# Fitting a minibinder to N-acetyl-beta-hexosaminidase

An aspartate sits at the start of a strand, offering a negative charge beside a stretch of hydrophobic side chains. It belongs to our target, N-acetyl-beta-hexosaminidase from Streptomyces spectabilis. What should a binder bring to such a surface?

The target sequence, possibly one domain of the enzyme: MDVHALRSALRASGVPDGYHWIEGVHEPVPTPPDFVYLRGDGQGAWEVGTYERGAWQPLARGLDEAEACRRMLRLLT

The starting minibinder, 79 residues long: SLGNIPELVRAFREYLRENPAARENPSYAGQDVMEQAGVSAEDRALFMLFSRRYGKRYGTPEEMFEAFLEELKARKARQ

Predicted structure:
Amino acid sequence: MDVHALRSALRASGVPDGYHWIEGVHEPVPTPPDFVYLRGDGQGAWEVGTYERGAWQPLARGLDEAEACRRMLRLLT
Amino acid sequence: SLGNIPELVRAFREYLRENPAARENPSYAGQDVMEQAGVSAEDRALFMLFSRRYGKRYGTPEEMFEAFLEELKARKARQ
Repeated sequence: MDVHALRSALRASGVPDGYHWIEGVHEPVPTPPDFVYLRGDGQGAWEVGTYERGAWQPLARGLDEAEACRRMLRLLT
Repeated sequence: SLGNIPELVRAFREYLRENPAARENPSYAGQDVMEQAGVSAEDRALFMLFSRRYGKRYGTPEEMFEAFLEELKARKARQ
């Protein structure tokens, strides 16, 4: 699973656009008050976490894309 | 651990009594109580999502919190 397939799967599952953030694919503006995010770490790996109270809070780092996408899908569905 | 849901609900009720303004943000209050009880960050994130999706369906924050903990327990039993 890649990030584009993840975005499609989340929408198909009825996950509102304001509940998730996917770097380079779905970055809602204005920024929602809290959401689950998936972003690159600048080293070729991926990070999944929550954004709340103005802070990015990692749940898992160093994931490959497929693992990160599966993790995010599991959290949101 | 979710080994004592009544104890967690009691802690949440006490937290809200001691911090009345926290009733305005039940998601954050519940996450703080769960963190103090050693509940994982992933499980607290699930509460954040549950609160946004279902929070308005409950008459009180305490009812919402208990319903979430029961659902989380059921989810873990399926793993």

That aspartate is target Asp34. The binder approaches it and its neighbours mainly through helices 3 and 4. Every structure and outcome here is a computed prediction, untested by experiment. Each round makes substitutions in the binder alone, starting from the best design so far, and is judged against that design.

## Round 1

We try arginine in place of Ser27, proline in place of Ala41 and glutamine in place of Arg52. Ser27, on helix 3, has no steady partner. On helix 4, Ala41 grazes target Leu59, while Arg52 contacts target Gly18 and Tyr19 and forms a salt bridge with Asp34. Is this deleterious to binding?

No, it is predicted to be advantageous, and this becomes the best design so far. Arg27 takes over the salt bridge, while Gln52 holds target Tyr19 and the Asp34 backbone. Binder Tyr28 and Gln31 gain packing against target Glu52, though binder Arg53 and Arg75 lose hydrogen bonds. Moving the positive charge may anchor helix 3 better.

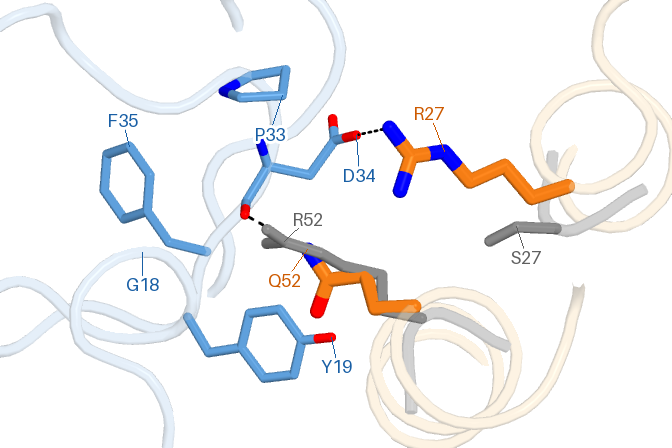
Glutamine in place of Arg52 and arginine in place of Ser27 near target Tyr19 and Asp34, with old side chains gray, new ones orange and target residues blue. Dashes in these pictures mark polar contacts in a single prediction; the discussion ignores those that don't recur across predictions.

## Round 2

Binder Tyr28 lies against target Asp34, Glu52 and Arg53, Met48 covers target Asp34, Phe35, Thr50 and Glu52, and Gln52 meets target Tyr19. How is the favourability of binding affected by glutamate in place of Tyr28, lysine in place of Met48 and arginine in place of Gln52?

It is predicted to fall steeply, and no reliable pose emerges. Glutamate may repel the target's acids, and lysine is costly to bury.

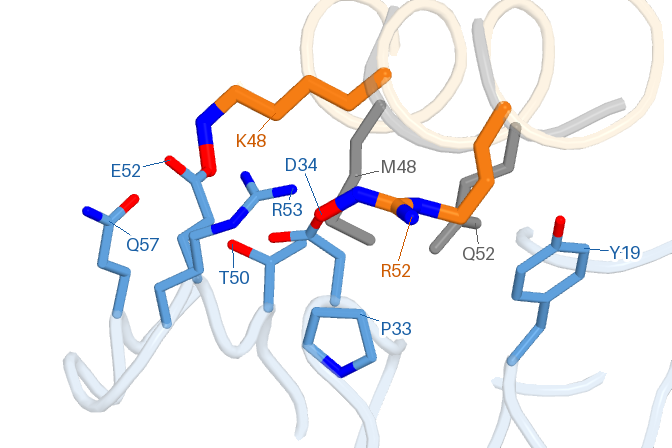
Lysine in place of Met48 and arginine in place of Gln52, near target Tyr19, Asp34 and Glu52.

## Round 3

Take phenylalanine in place of Tyr28, methionine in place of Gln31 and alanine in place of Arg75. Tyr28 and Gln31 hydrogen-bond to target Asp34 and Glu52 respectively, while Arg75, on helix 5, brushes target Arg74. Is the effect on affinity enhancing, neutral or detrimental?

Strongly detrimental, the prediction says, with the binder's placement uncertain. Neither new helix 3 side chain can supply the old hydrogen bonds, which may be the cost.

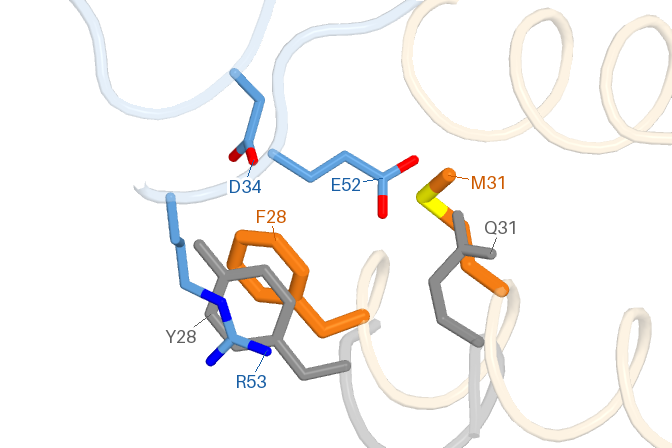
Phenylalanine in place of Tyr28 and methionine in place of Gln31, beside target Asp34, Glu52 and Arg53.

## Round 4

Binder Tyr28 bonds to target Asp34, and Ala45, in helix 4, lightly touches target Thr50 and Leu59. Does histidine in place of Tyr28, with glycine in place of Ala45, harm binding?

Yes, predicted binding suffers greatly, and there is no dependable complex to inspect. Histidine may fall short of the aspartate, and glycine may loosen the helix.

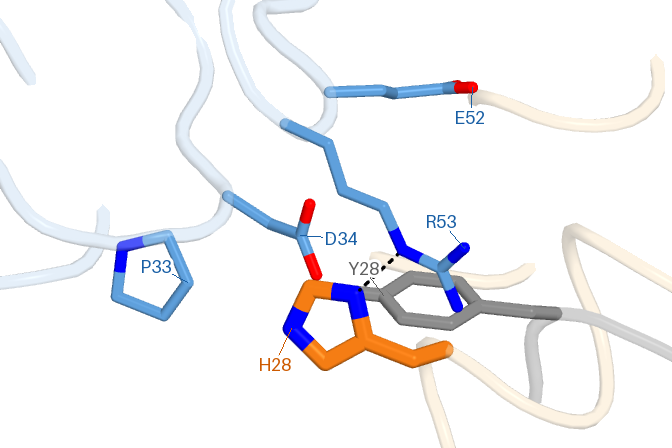
Histidine in place of Tyr28, with target Asp34, Glu52 and Arg53.

## Round 5

Consider glutamate in place of both Arg44 and Leu46, and tyrosine in place of Arg75. Leu46 rests on target Leu75, while the arginines only skim target Gln57 and Arg74. Does binding become more favourable or less?

Much less, as modelled, and the docking is unclear. Losing a hydrophobic contact while adding negative charge to helix 4 is a plausible cause.

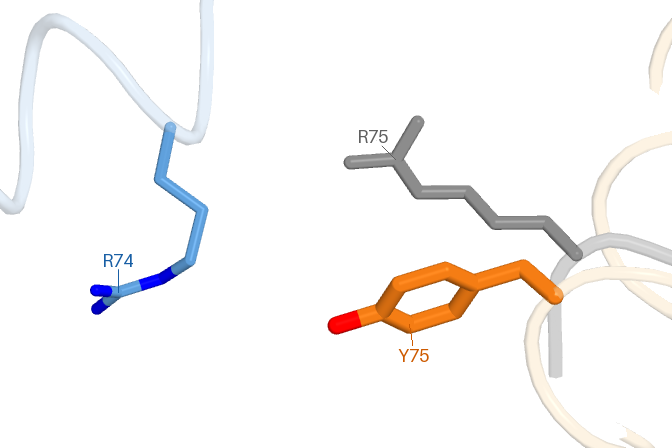
Tyrosine in place of Arg75 near target Arg74, overlaid on the earlier pose.

## Round 6

Binder Ala45 grazes target Thr50 and Leu59, Met48 covers the target's strands, and Leu49 nestles against target Val36, Leu75 and Leu76. How would you classify aspartate in place of Ala45, leucine in place of Met48 and isoleucine in place of Leu49?

As highly detrimental to predicted affinity. The binder shifts: Asp45 meets target Leu59, which Leu48 scarcely reaches, and Ile49 contacts target Tyr19, Val36 and Leu75. Binder Arg27 and Tyr28 both leave target Asp34. New salt bridges, from Arg27 to target Glu52 and binder Asp43 to target Arg74, apparently cannot compensate.

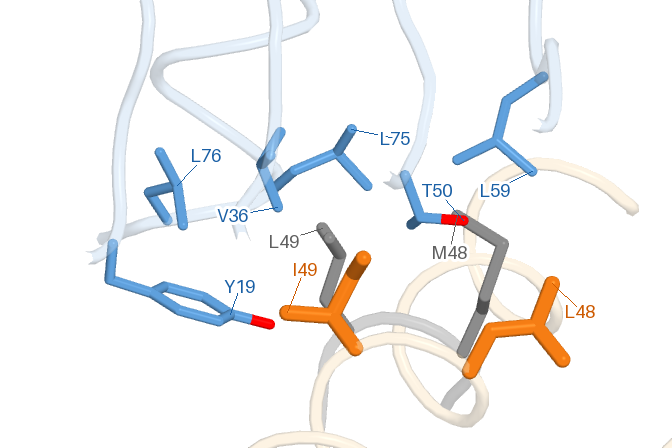
Isoleucine in place of Leu49 and leucine in place of Met48 near target Val36, Leu59 and Leu75, with the old binder laid onto the new pose.

## Round 7

Binder Arg27 pairs with target Asp34, and binder Arg53 touches target Tyr19 and the Leu76 backbone. Is phenylalanine in place of Arg27, with alanine in place of Arg53, deleterious?

Yes, severely so in the prediction, which yields no trustworthy pose. Removing the salt bridge and the backbone hydrogen bond may loosen both helices' hold.

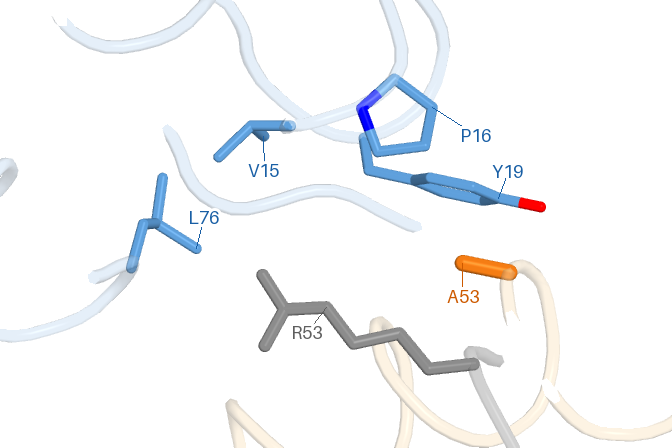
Alanine in place of binder Arg53, near target Tyr19 and Leu76.

## Round 8

Binder Tyr28 and Gln31 hydrogen-bond to the target's acidic Asp34 and Glu52. What happens to the favourability of binding with lysine in place of Tyr28 and arginine in place of Gln31?

It drops sharply in the calculation, leaving the contacts unresolved. Positive charges might suit those acids, but target Arg53 is close enough that it may repel them, and the ring's packing surface is gone.

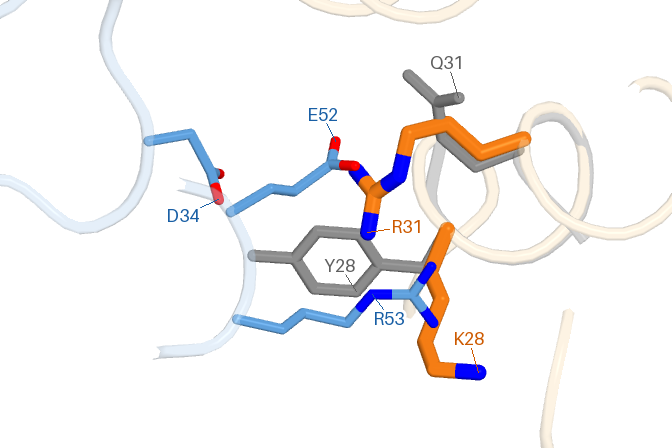
Arginine in place of Gln31 and lysine in place of Tyr28, overlaid on the earlier pose by target Asp34, Glu52 and Arg53.

## Round 9

Now come arginine in place of Tyr28, histidine in place of Met48 and isoleucine in place of binder Arg53. Tyr28 and Met48 both lean on target Asp34 and Glu52, and Arg53 on target Tyr19. Enhancing, neutral or detrimental?

Very detrimental to computed affinity, with no convincing arrangement. Perhaps the new side chains cannot reproduce the fit of a flat ring and a flexible methionine across the strands.

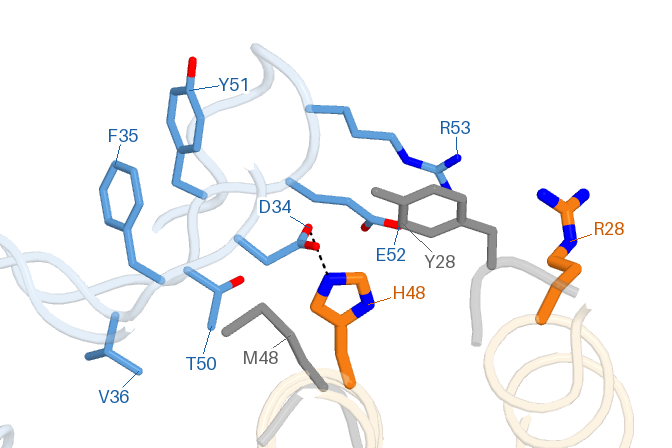
Histidine in place of Met48 and arginine in place of Tyr28, near target Asp34, Phe35 and Glu52.

## Round 10

Binder Gln31 bonds to target Glu52, Ala45 skims target Thr50, and Met48 spans the strands. Is binding hurt by glutamate in place of Gln31, tyrosine in place of Ala45 and valine in place of Met48?

Yes, it is predicted to weaken, so the round 1 design remains our base. Tyr45 packs broadly and bonds to the backbone of target Phe35 and Tyr51. But Val48 reaches only target Asp34, Glu31 brings like charge near target Glu52, and binder Asp32 loses its salt bridge. Those costs seem to outweigh the ring's new contacts.

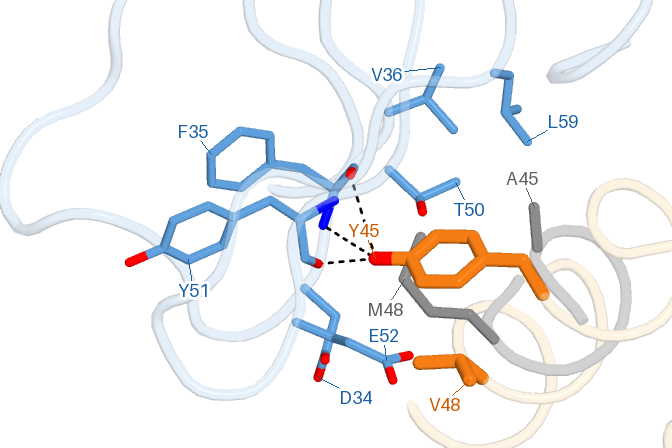
Tyrosine in place of Ala45 and valine in place of Met48, with target Asp34, Phe35 and Tyr51.

## Round 11

Binder Gln31 bonds to target Glu52, and Glu42, on helix 4, forms a salt bridge with target Arg71. How does favourability respond to serine in place of Gln31 and methionine in place of Glu42?

It is predicted to rise, and we carry this forward as the best design so far. Ser31 keeps the hydrogen bond, Met42 and Ala45 pack against target Leu59, and Pro41 settles on target Gln57. Some contacts with target Tyr19, Asp34 and Leu76 lapse, but better hydrophobic cover of the leucine at 59 may repay both them and the lost salt bridge.

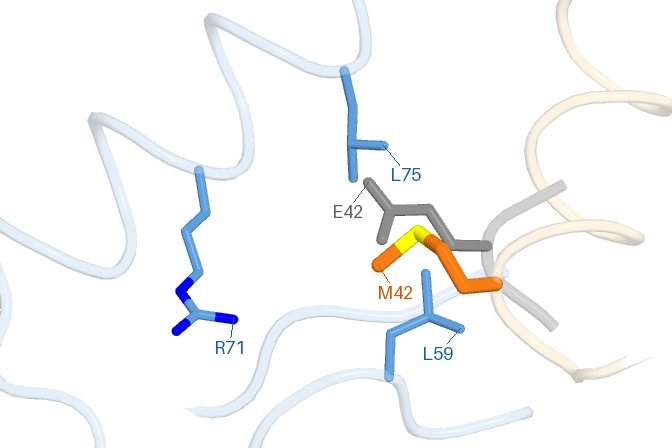
Methionine in place of Glu42, with target Leu59, Arg71 and Leu75.

## Round 12

Binder Asp32 forms a salt bridge with target Arg53, while Gln52 touches target Tyr19 and the Asp34 backbone. Would you call glutamate in place of Asp32, with histidine in place of Gln52, enhancing, neutral or detrimental?

The predicted effect is sharply detrimental, and the pose is in doubt. The acid keeps its charge, so side-chain length or shape may matter at either position.

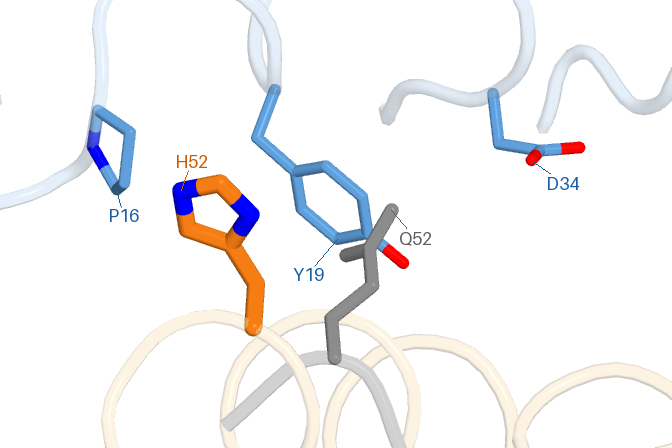
Histidine in place of Gln52, near target Pro16, Tyr19 and Asp34.

## Round 13

Binder Arg44 hardly reaches target Gln57, whereas Gln52 bonds to the target's Asp34 backbone. Is it deleterious to put phenylalanine in place of Arg44 and tyrosine in place of Gln52?

Yes, modelled binding is far poorer, without a credible placement. A bulky tyrosine may not fit where glutamine lies against target Tyr19.

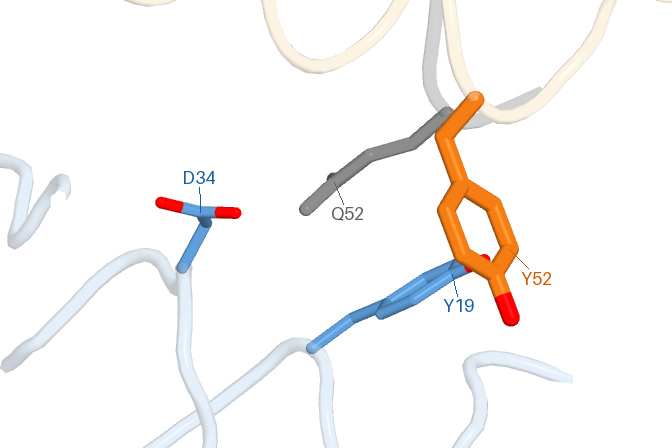
Tyrosine in place of Gln52, overlaid on the earlier pose by target Tyr19 and Asp34.

## Round 14

Try asparagine in place of Arg27, aspartate in place of Ala45 and leucine in place of Met48. Arg27 pairs with target Asp34, Ala45 rests on target Leu59, and Met48 on target Phe35 and Thr50. Which way does favourability move?

Far downward, by prediction, with no clear binding geometry. Asparagine cannot form a salt bridge, and the other substitutions, shared with round 6, may spoil the packing of helix 4.

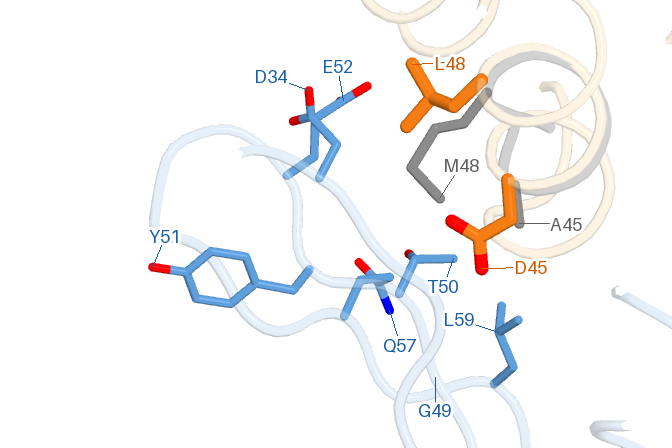
Leucine in place of Met48 and aspartate in place of Ala45, overlaid on the earlier pose by target Thr50 and Leu59.

## Round 15

Binder Leu49 sits against target Val36 and Leu75, and binder Arg53 bonds to the target's Leu76 backbone. How should we classify tyrosine in place of Leu49 with lysine in place of Arg53?

As strongly detrimental to expected affinity. The contacts are too uncertain to explain it, though tyrosine may crowd a patch suited to leucine.

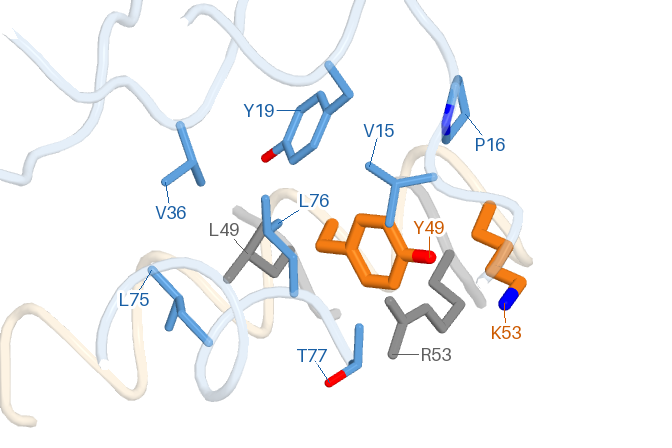
Tyrosine in place of Leu49 and lysine in place of binder Arg53, near target Val36, Leu75 and Leu76.

## Round 16

Binder Tyr28 and Asp32 both engage target Arg53, and Gln52 rests on target Tyr19. Does binding suffer with glutamate in place of both Tyr28 and Asp32, and arginine in place of Gln52?

Yes, heavily, according to a prediction that cannot place the binder securely. The starting design accommodates Arg52, so suspicion leans toward the glutamates, although Arg52 might now compete with Arg27 for target Asp34.

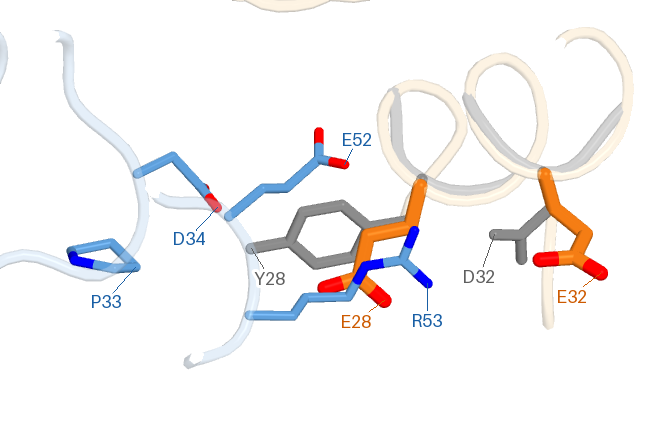
Glutamate in place of Tyr28 and Asp32, overlaid on the earlier pose by target Asp34, Glu52 and Arg53.

## Round 17

Binder Tyr28 lays its ring against target Arg53, whose charge Asp32 balances. How is favourability affected by serine in place of Tyr28 and glycine in place of Asp32?

It is computed to plunge, and the interface is left undefined. Such small residues probably provide neither the packing nor the charge pairing.

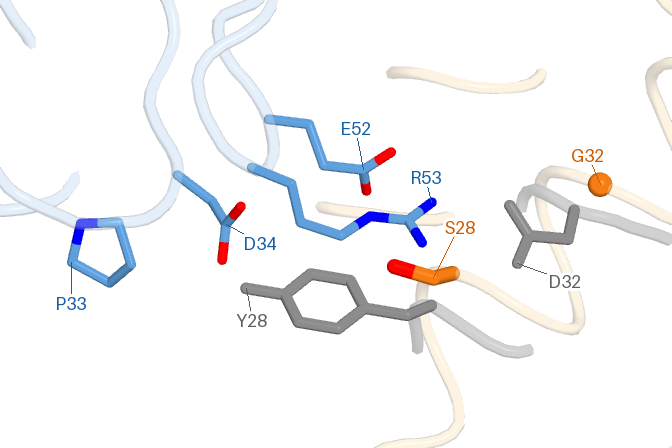
Serine in place of Tyr28 and glycine in place of Asp32, overlaid on the earlier pose by target Asp34 and Arg53.

## Round 18

Binder Tyr28 bonds to target Asp34, Met42 covers target Leu59, and Met48 covers target Phe35 and Thr50. Is glutamate in place of both Tyr28 and Met42, with lysine in place of Met48, enhancing, neutral or detrimental?

Deeply detrimental to predicted affinity, with no reliable docking. Charged groups at these packing positions would likely pay dearly for shedding water.

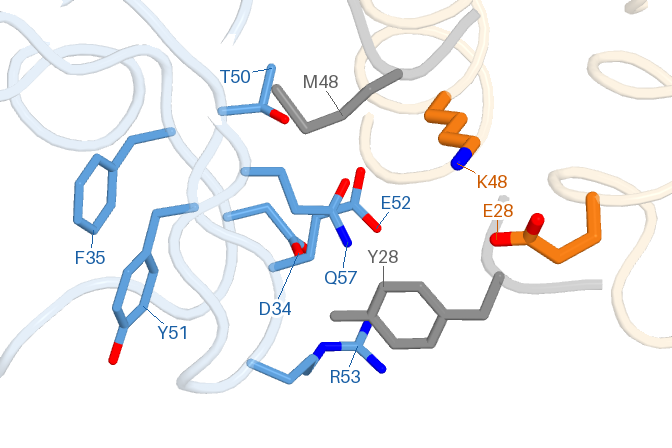
Lysine in place of Met48 and glutamate in place of Tyr28, near target Asp34, Phe35 and Thr50.

## Round 19

Binder Arg27 pairs with target Asp34, Leu49 touches target Val36 and Leu75, and Gln52 meets target Tyr19. Is lysine in place of Arg27, with phenylalanine in place of both Leu49 and Gln52, deleterious?

Yes, the predicted loss is large and the pose uncertain. The rings may crowd helix 4 against the target, and lysine keeps arginine's charge without its hydrogen-bonding geometry.

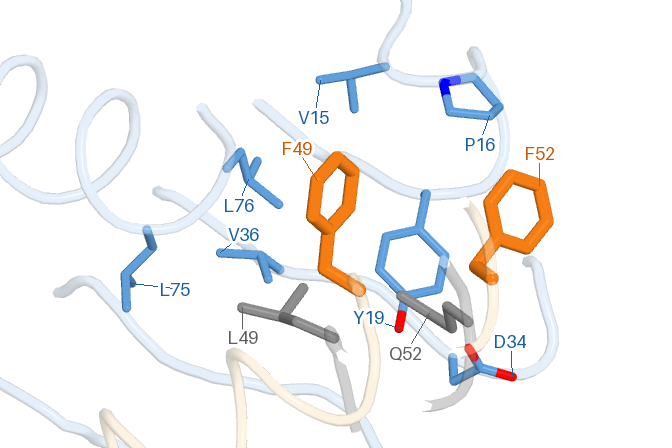
Phenylalanine in place of Leu49 and Gln52, near target Tyr19, Val36 and Leu75.

## What does this target want?

The best design overall comes from round 11 and carries the new residues Arg27, Ser31, Pro41, Met42 and Gln52. It is predicted to bind far better than the start, through a confidently modelled interface.

Its sequence: SLGNIPELVRAFREYLRENPAARENPRYAGSDVMEQAGVSPMDRALFMLFSQRYGKRYGTPEEMFEAFLEELKARKARQ

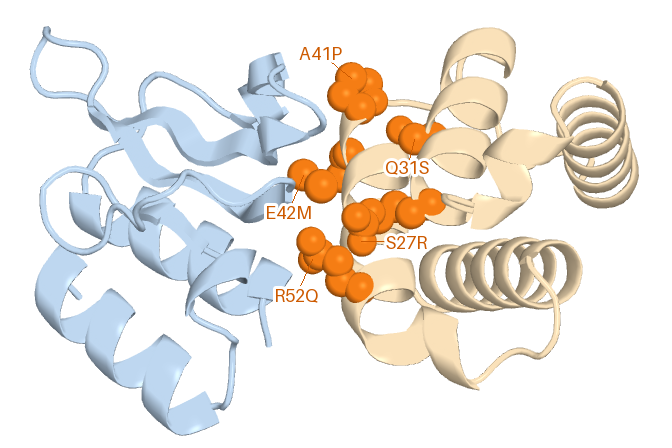
The whole final complex, with the target pale blue, the binder pale orange and side chains that differ from the start as orange spheres.

Since no substitution is tried alone, the lesson for each position is an inference. On helix 3, the predictions favour matched polar partners: arginine at 27 and tyrosine at 28 for target Asp34, a neutral hydrogen-bonding residue at 31 for target Glu52, and aspartate at 32 for target Arg53.

On helix 4, they favour nonaromatic, hydrophobic packing: Pro41 against target Gln57, Met42 and Ala45 against target Leu59, Met48 over target Phe35 and Thr50, and Leu49 against target Val36 and Leu75. Binder Gln52 and Arg53 add hydrogen bonds to the target's backbone.

They disfavour every combination tried that replaces binder Tyr28 or Met48, brings rings to 49 or 52, or puts acids at 45 or 46. Even conservative swaps at 27, 32 and 53 appear only in designs predicted to bind far worse, so matching charge is best paired with matching reach and shape.